# A nanobody against a stress responsive A/B barrel domain

The target is the stress responsive A/B barrel domain from Alcaligenaceae.

Target sequence: MIIHMVLFKFEEPVTADFEETVEYHCEQIRQHCEGVILFDLKKNFSDRAGGFVYALSSIFKDVESLEKYQPHPVHEELKKYLNNFPGQRVVYDGELGADSLVTPL

Starting nanobody, numbered sequentially rather than by an antibody scheme: QVQLVEYGGGSVQAGGYLRLSCVASGSVSRISTMGWYRQAPGKERELVASILDSGRKYYADSVKGRFTISRDNAKNTVYLQMNSLKPEDTAVYYCAALPKKDPGGIYWGQGTQVTVSS

The two are predicted to dock like this:
């Protein structure tokens, strides 16, 4: 399994409809992309966020699924939307071993 | 293996209305999202509105409050009611259908011209 995470720091505050709009895009990705186990983009409520106010959290079945996701049209629409909100991104991509799971997802 | 046919395009005066429809045929059981894109001359194709099988709807900011998307699952048909039309809405409108769990397929209609005169 592959974990893919992105932390977002925005130059300006997001718009009032930001959370509703990203949920639409997350639902599109969950419905249309193969091998997506988890895909969510939510507010970072940590008091140690360092200005990274949102995080994308995703888990893919394998590398092939992650590779198919990258050019997928529903992912391109999410990227197009997020490009309206300039700022910094920090990306983590990692492998998850089966032994790391305490309870099956 | 899904075919999409658009109906309802044409020419109207600014402030007018049009209703687009798109009928899907073929292997339609896998389709969950249907929607509309548009492309004006010299611009990229943009998502206008979509509706998921869950009923969740999306509208681009430029059309919110003026356009309404709806779906008749029995007829495999999606509709776009376009009210308060502006010259900026002039474009070729494309029906789109997305299959569940697919590596990148979008099914496209042939497009229908919408022209809004000042």
């Amino acid at each position: 399994m592959i974990i893919h995470m992105v932390l977002f720091k925005f130059e300006e505050p997001v718009t009032a409809d930001f959370e509703e709009t990203v949920e639409y895009h997350c639902e599109q990705i969950r419905q249309h992309c193969e091998g997506v186990i988890l895909f969510d983009l939510k507010k970072n409520f940590s008091d140690r966020a360092g200005g990274f106010v949102y995080a994308l959290s995703s888990i893919f079945k394998d590398v092939e699924s992650l590779e198919k996701y990258q050019p997928h049209p529903v992912h391109e629409e999410l990227k197009k939307y997020l490009n309206n909100f300039p700022g910094q991104r920090v990306v983590y991509d990692g492998e998850l071993g089966a032994d790391s799971l305490v309870t099956p997802l | 293996q899904v075919q999409l046919v658009e109906y309802g395009g044409g020419s109207v005066q600014a402030g007018g209305y049009l209703r687009l429809s798109c009928v899907a045929s073929g292997s339609v059981s896998r389709i969950s999202t249907m929607g509309w894109y548009r492309q004006a001359p010299g611009k990229e194709r943009e998502l206008v509105a979509s509706i998921l099988d869950s009923g969740r709807k999306y509208y681009a900011d430029s059309v919110k409050g003026r356009f309404t998307i709806s779906r008749d699952n029995a007829k495999n048909t999606v509709y776009l009611q376009m009210n308060s039309l502006k010259p900026e809405d002039t474009a070729v409108y494309y029906c789109a259908a997305l299959p569940k769990k697919d590596p990148g397929g979008i099914y496209w209609g042939q497009g229908t011209q919408v022209t809004v005169s000042s």

All structures and effects on binding here are computed, reflecting how a predictive model judges the interface, and none is measured.

## The CDR loops along target Tyr24 to His32

The first candidate, p.Thr33His/p.Arg56Asn/p.Tyr58Asp/p.Asp102Ser, comes out far behind the starting design in the prediction. It has no reliable placement on the target, so only the old contacts can guide us. Binder Thr33 hydrogen-bonds to target Gln28 and His32, Arg56 forms a salt bridge with target Glu27, and Tyr58 rests against target Thr21 and Tyr24. Disturbing all of these together may leave too little to hold the loops.

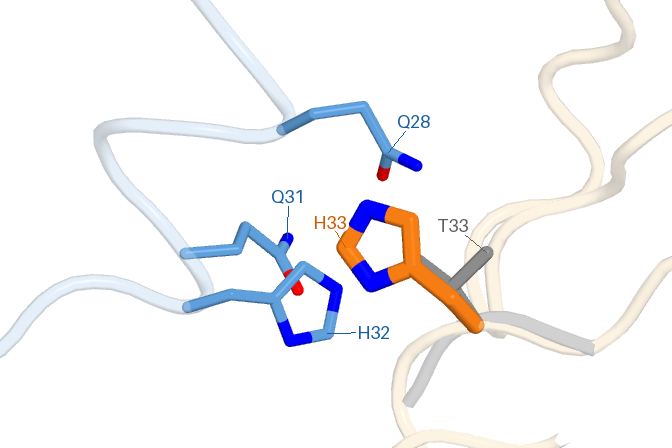
Binder p.Thr33His near target Gln28, Gln31 and His32, overlaid on the earlier pose, with the old side chain gray, the new one orange and target residues blue. Only one of the repeated predictions is pictured each time, with dashes for its possible hydrogen bonds; some don't hold up in repeat predictions, and the text doesn't count them.

With p.Leu52Tyr/p.Ser54Asn/p.Lys100His, the design scores far below its parent, still the starting sequence, and its docking is uncertain. In the parent, binder Leu52 nestles among target Tyr24, Glu27 and Gln28, Ser54 hydrogen-bonds to target Glu27, and Lys100 is peripheral. A rigid aromatic ring may not fit the leucine's space.

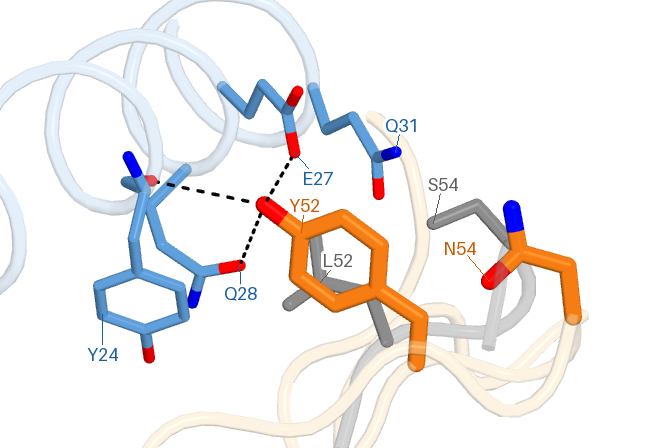
Binder p.Leu52Tyr/p.Ser54Asn with target Tyr24, Glu27, Gln28 and Gln31.

Next, p.Arg56Lys/p.Leu98Gln/p.Pro103Lys falls far behind in the prediction. No trustworthy complex emerges. Lysine keeps the charge at binder position 56 but lacks arginine's flat guanidinium group, which suits both the target's Tyr24 ring and its Glu27 carboxylate. Gln98 also makes a hydrophobic contact with target His32 polar, and Lys103 puts a positive charge where proline meets target Lys68.

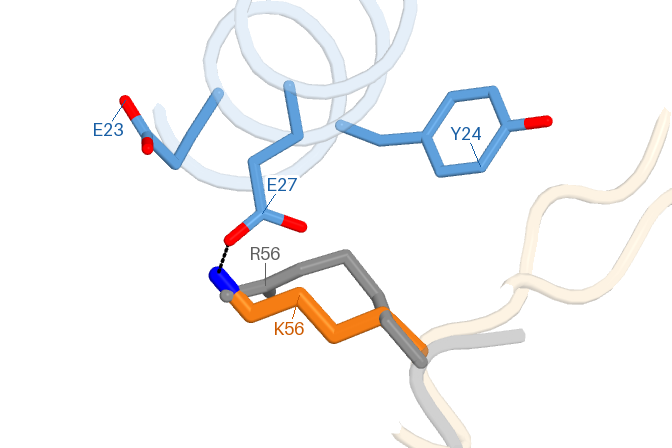
Binder p.Arg56Lys beside target Glu23, Tyr24 and Glu27.

The CDR3 candidate p.Leu98Phe/p.Lys100Pro/p.Lys101Asn/p.Asp102Glu scores far below the parent. Its position on the target is unresolved. In the parent, binder Lys101 hydrogen-bonds to the backbone of target Arg30 and Cys33, while the main chain at 101 and 102 pairs with that of target Gln31 and His32. Asparagine probably lacks lysine's reach, and a neighboring proline could distort the pairing.

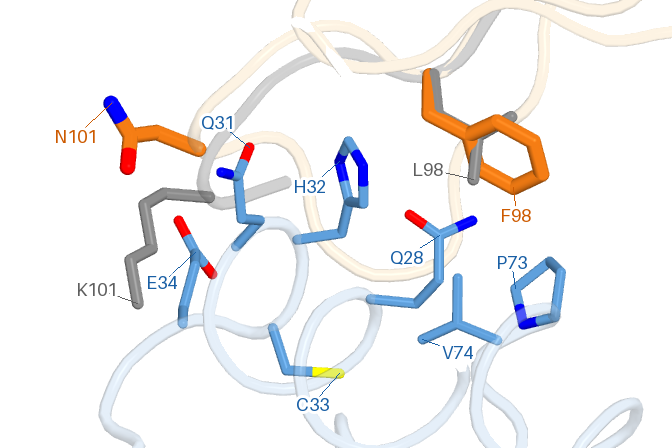
Binder p.Lys101Asn/p.Leu98Phe overlaid on the earlier pose, near target Gln31, His32, Cys33 and Glu34.

The prediction puts p.Leu52Thr/p.Arg56His/p.Leu98Asn/p.Ile106Met far behind too, without a dependable binding mode. Binder Thr52 and Asn98 offer less hydrophobic surface than the leucines, and His56 is too short, and usually too weakly charged, to copy arginine's salt bridge to target Glu27. The binder's Ile106 contact with target Pro73 changes as well, so the cause cannot be singled out.

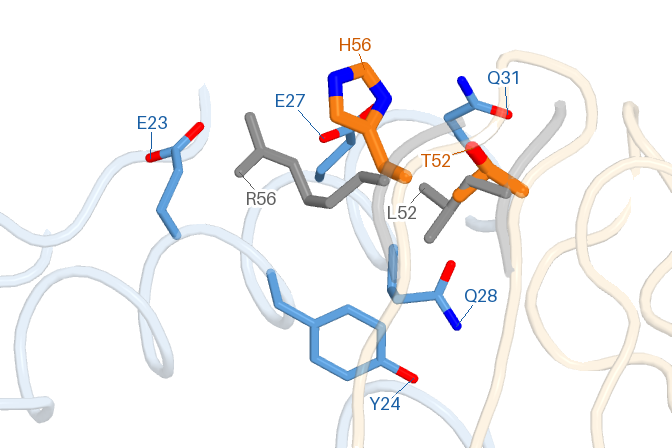
Binder p.Arg56His/p.Leu52Thr overlaid on the earlier pose, by target Tyr24, Glu27 and Gln28.

Candidate p.Ser32Gly/p.Leu52Met/p.Asp102Asn scores above the starting design and becomes the parent. Binder Met52 lies along target Glu27, Gln28 and Gln31, where leucine met Tyr24, Glu27 and Gln28. Binder Asn102 retains the main-chain hydrogen bonds to target His32 and His72, and Thr33 gains one to target Gln31. The bonds from binder Ser32 to target His32 and from Ser54 to target Glu27 disappear, so neither seems essential. Methionine's flexibility may help, as may removing a negative charge in the vicinity of target Glu34, but neither effect is isolated.

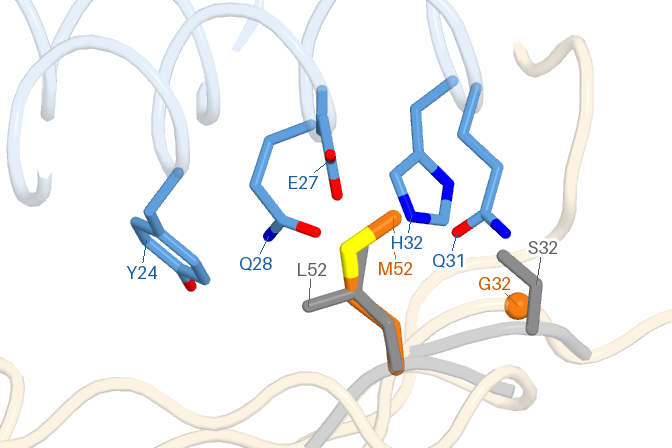
Binder p.Leu52Met/p.Ser32Gly with target Tyr24, Glu27, Gln28, Gln31 and His32.

## CDR3 at target His32 and His72

On this new parent, p.Leu98Ile/p.Pro99Lys/p.Pro103Gly/p.Gly105Glu comes out ahead in the prediction, and these substitutions are also carried forward. Binder Ile98 keeps the contact with target His32. Lys99 gives up proline's backbone bond to that histidine, Gly103 gives up the contact with target Lys68, and Glu105 finds no consistent partner.

The gains appear at unchanged binder residues: Lys101 pairs its backbone with target His32, Asn102 adds a hydrogen bond to target His72, and framework Tyr37 bonds to target Glu77, although Thr33 loses its bond to target Gln31. Removing the prolines may let CDR3 settle more closely against the target.

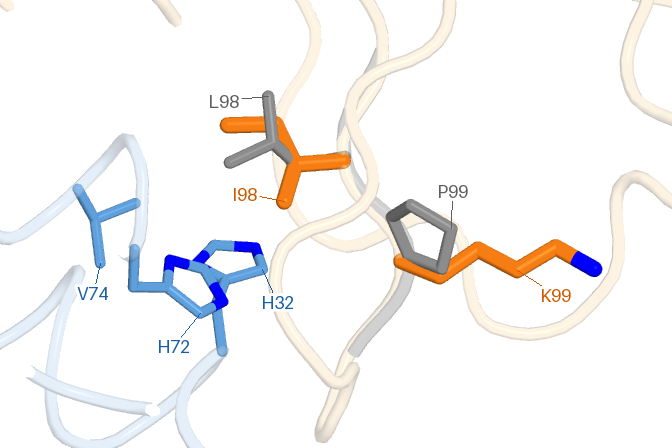
Binder p.Leu98Ile/p.Pro99Lys near target His32, His72 and Val74.

Against that updated parent, p.Ile51Pro/p.Arg56Ala/p.Lys101Pro/p.Ile106Gly scores far lower. The model cannot place it with confidence. Proline at binder position 101 has neither a backbone NH to donate nor a long side chain to lay across target Gln31 and Glu34. Binder Ala56 cannot replace arginine's salt bridge or its bond to the target Glu20 backbone, and Gly106 offers target Pro73 no side chain.

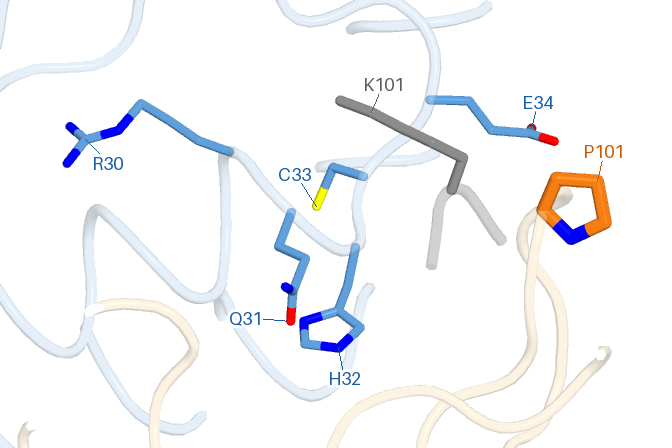
Binder p.Lys101Pro overlaid on the earlier pose, beside target Arg30 through Glu34.

Candidate p.Gly32Lys/p.Ile51Asn/p.Asn102Gln lands far behind in the prediction, with no settled orientation. Binder Gly32 and Ile51 only graze the target, but lysine adds bulk near target His32, and asparagine may unsettle the base of CDR2. Gln102 keeps the amide yet is one carbon longer, which could misalign the bonding to target His72.

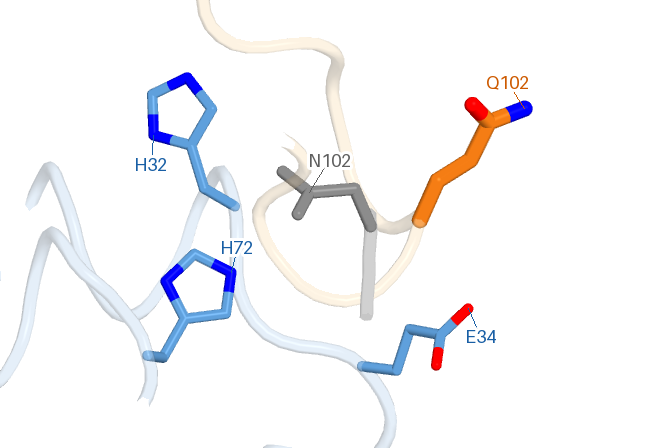
Binder p.Asn102Gln overlaid on the earlier pose, near target His32, Glu34 and His72.

For p.Thr33Val/p.Asp53Asn/p.Tyr58Gln/p.Ile98Pro, the score is far below the parent's. The modelled arrangement is unreliable. Valine resembles binder Thr33 in shape but has no hydroxyl to offer target Gln28 and His32. Binder Asn53 alters the hydrogen-bond partner of target Gln31, Gln58 takes a ring away from target Tyr24, and Pro98 constrains CDR3. Any of these could contribute.

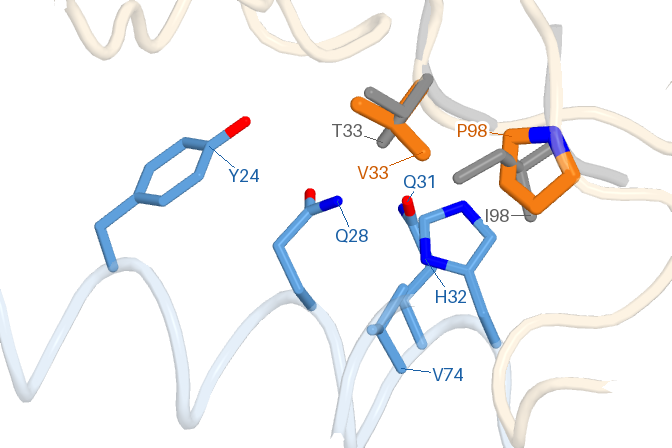
Binder p.Thr33Val/p.Ile98Pro overlaid on the earlier pose, by target Gln28, His32 and Val74.

The combination p.Lys99Leu/p.Lys101Gln/p.Asn102Tyr comes out far behind in the prediction and yields no credible complex. Binder Lys99 has little contact to lose, so suspicion falls on the other two. Gln101 lacks the positive charge that suits the exposed backbone carbonyls near the end of the target helix, and Tyr102 may be too bulky beside target His72.

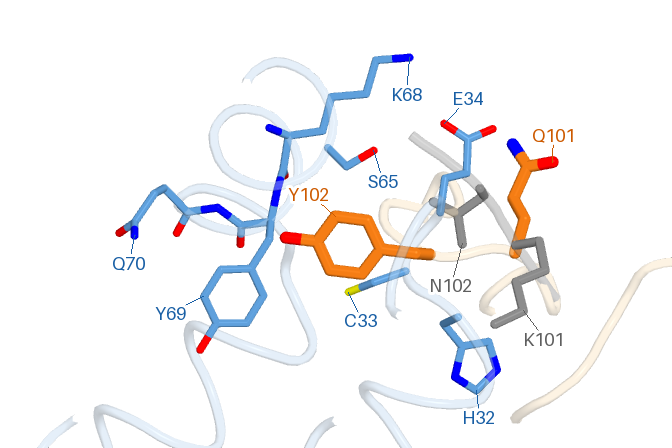
Binder p.Asn102Tyr/p.Lys101Gln overlaid on the earlier pose, near target His32, Glu34 and Lys68.

## CDR2 around target Tyr24, and the CDR3 tip

Candidate p.Arg56Ser/p.Tyr58Ser/p.Gly103Leu/p.Gly104Ile scores far below the parent, and its docking is again doubtful. Binder Arg56 and Tyr58 both lean on target Tyr24, and serines would leave that ring largely uncovered. Replacing the binder's glycines near target His72 could also block a turn that needs their flexibility.

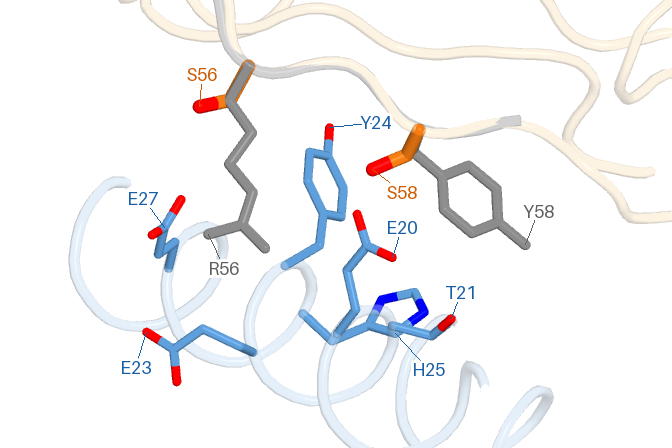
Binder p.Arg56Ser/p.Tyr58Ser overlaid on the earlier pose, around target Thr21, Tyr24 and Glu27.

With p.Met52Arg/p.Arg56Phe/p.Asn102Ser, the nanobody trails far behind in the prediction. No firm placement is found. Moving the binder's arginine from 56 to 52 keeps a positive charge in CDR2, but may crowd the site where methionine now fits among target Tyr24, Glu27, Gln28 and Gln31. Binder Phe56 cannot form a salt bridge, and Ser102 may not reach target His72.

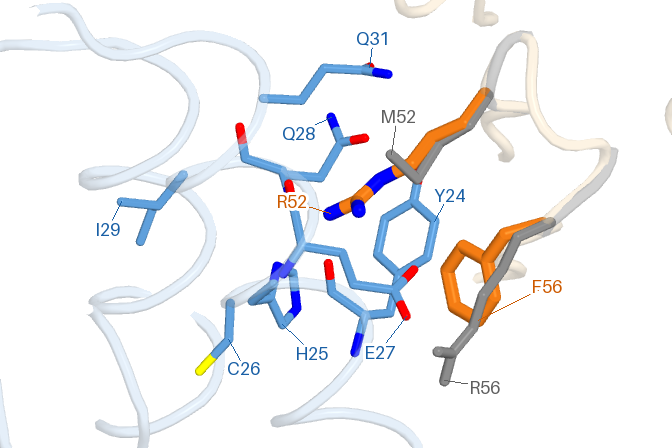
Binder p.Met52Arg/p.Arg56Phe overlaid on the earlier pose, by target Tyr24, Glu27 and Gln31.

Candidate p.Ile51Val/p.Tyr58Val/p.Gly103Glu scores below the parent. Here the new contacts can be read. Binder Val58 still touches target Tyr24, and Val51 remains marginal. Binder Glu103 forms a salt bridge with target Lys68 but also sits near the like-charged target Glu34. Although binder Lys100 gains a backbone bond to target His32, Lys101 loses its main-chain pairing with target Gln31 and His32, and Tyr37 loses target Glu77. The new salt bridge seems a poor exchange for that network.

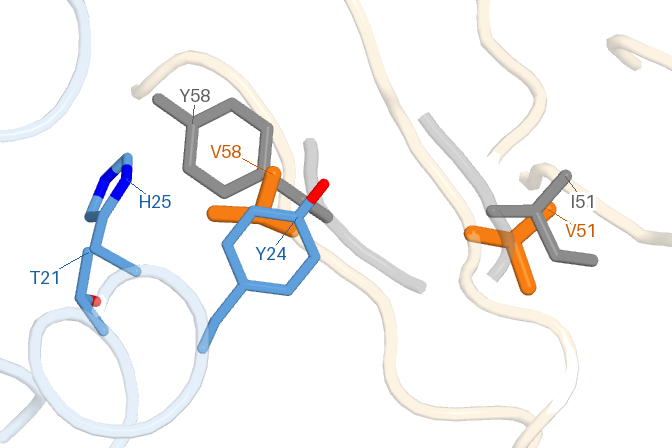
Binder p.Tyr58Val/p.Ile51Val beside target Thr21, Tyr24 and His25.

## The polar patch from target Glu27 to Glu34

The prediction leaves p.Thr33Trp/p.Asp53Leu/p.Lys57Phe/p.Gly104Val far behind the parent, with no convincing fit. Binder Trp33 puts a large ring in a small hydroxyl's place by target Gln28 and His32, and the Leu53 side chain cannot hydrogen-bond to target Gln31. Binder positions 57 and 104 make only glancing contact. Extra hydrophobic bulk probably suits this polar patch poorly.

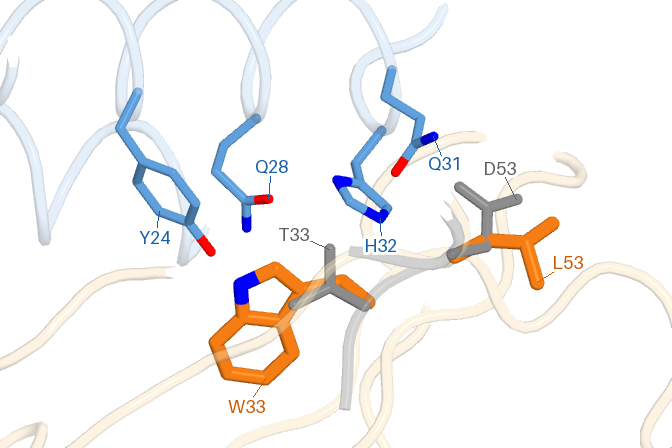
Binder p.Thr33Trp/p.Asp53Leu overlaid on the earlier pose, near target Gln28, Gln31 and His32.

Candidate p.Thr33Asp/p.Lys101Asn/p.Asn102Glu scores far below the parent and cannot be positioned reliably. It adds acids and removes a lysine opposite a target surface bearing Glu27 and Glu34, so repulsion is plausible. Binder Asn101 is also likely too short to bond to the target Arg30 backbone as lysine does.

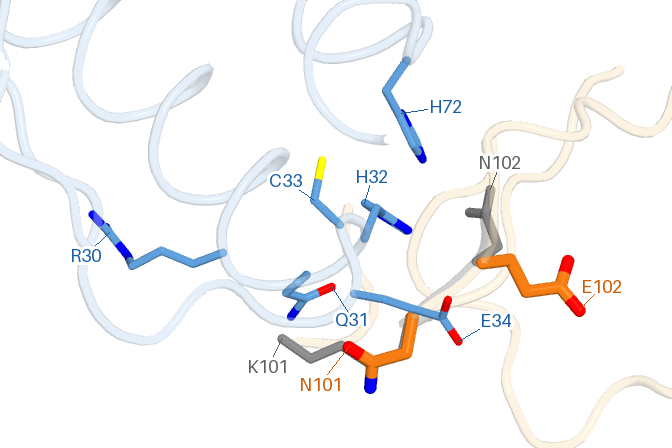
Binder p.Lys101Asn/p.Asn102Glu with target Arg30 through Glu34 and His72.

Next comes p.Ser50Glu/p.Arg56Phe/p.Lys101His, far behind in the prediction. Its binding mode is undetermined. Binder Ser50 hydrogen-bonds to target Tyr24, and a longer, charged glutamate may not fit there. The binder also loses the long cationic side chains at 56 and 101, whose interactions with target Glu27 and the Arg30 backbone the new rings are unlikely to reproduce.

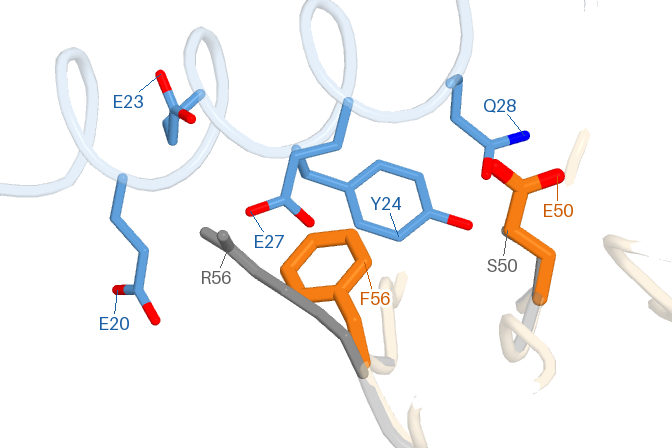
Binder p.Arg56Phe/p.Ser50Glu overlaid on the earlier pose, by target Glu20, Tyr24 and Glu27.

Candidate p.Thr33Asp/p.Met52Phe/p.Lys101Asn/p.Gly103Pro scores far below the parent, with no dependable structure for the complex. Binder Phe52 may be too rigid for methionine's site along target Gln28, echoing the earlier tyrosine. Asp33 and Asn101 recur from another low-scoring candidate, and Pro103 may stiffen CDR3 again. Their separate effects remain unknown.

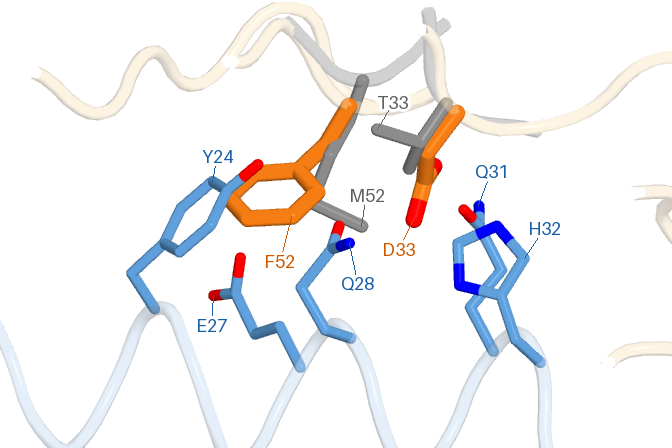
Binder p.Met52Phe/p.Thr33Asp overlaid on the earlier pose, near target Tyr24, Gln28 and His32.

## What the target wants from a binder

The best design carries p.Ser32Gly/p.Leu52Met/p.Leu98Ile/p.Pro99Lys/p.Asp102Asn/p.Pro103Gly/p.Gly105Glu. It comes out far ahead of the starting nanobody in the prediction, with a confidently modelled interface.

Final sequence: QVQLVEYGGGSVQAGGYLRLSCVASGSVSRIGTMGWYRQAPGKERELVASIMDSGRKYYADSVKGRFTISRDNAKNTVYLQMNSLKPEDTAVYYCAAIKKKNGGEIYWGQGTQVTVSS

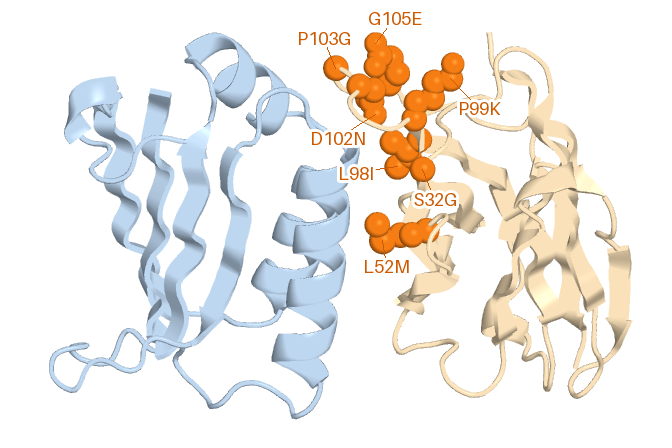
The final complex, with the target pale blue, the binder pale orange and side chains that differ from the start as orange spheres.

Because substitutions always come in groups, preferences at single positions are inferences. Along the target helix, the predictions favor a small hydroxyl at binder Ser50 and an aromatic Tyr58 against target Tyr24, with Arg56 spanning that ring and target Glu27. They favor a flexible, nonaromatic hydrophobe at binder 52, methionine in the best design, and compact hydrogen-bonding side chains at Thr33 and Asp53, facing target Gln28, Gln31 and His32.

In CDR3, they favor an aliphatic residue at 98 against target His32, a long cationic Lys101 reaching the target Arg30 backbone, and a short amide at 102 beside target His72. Glycines at 103 and 104 may help the loop pair its main chain with the target's. At the edges, binder Ile106 meets target Pro73, Tyr37 and Leu47 meet target Glu77, and Lys64 pairs with target Asp17.

The predictions argue against replacing binder Arg56 or Lys101, putting large rings at 33, 52 or 102, and introducing prolines into CDR3. They also disfavor adding acids that face target Glu27 or Glu34, even when a new salt bridge comes with the change.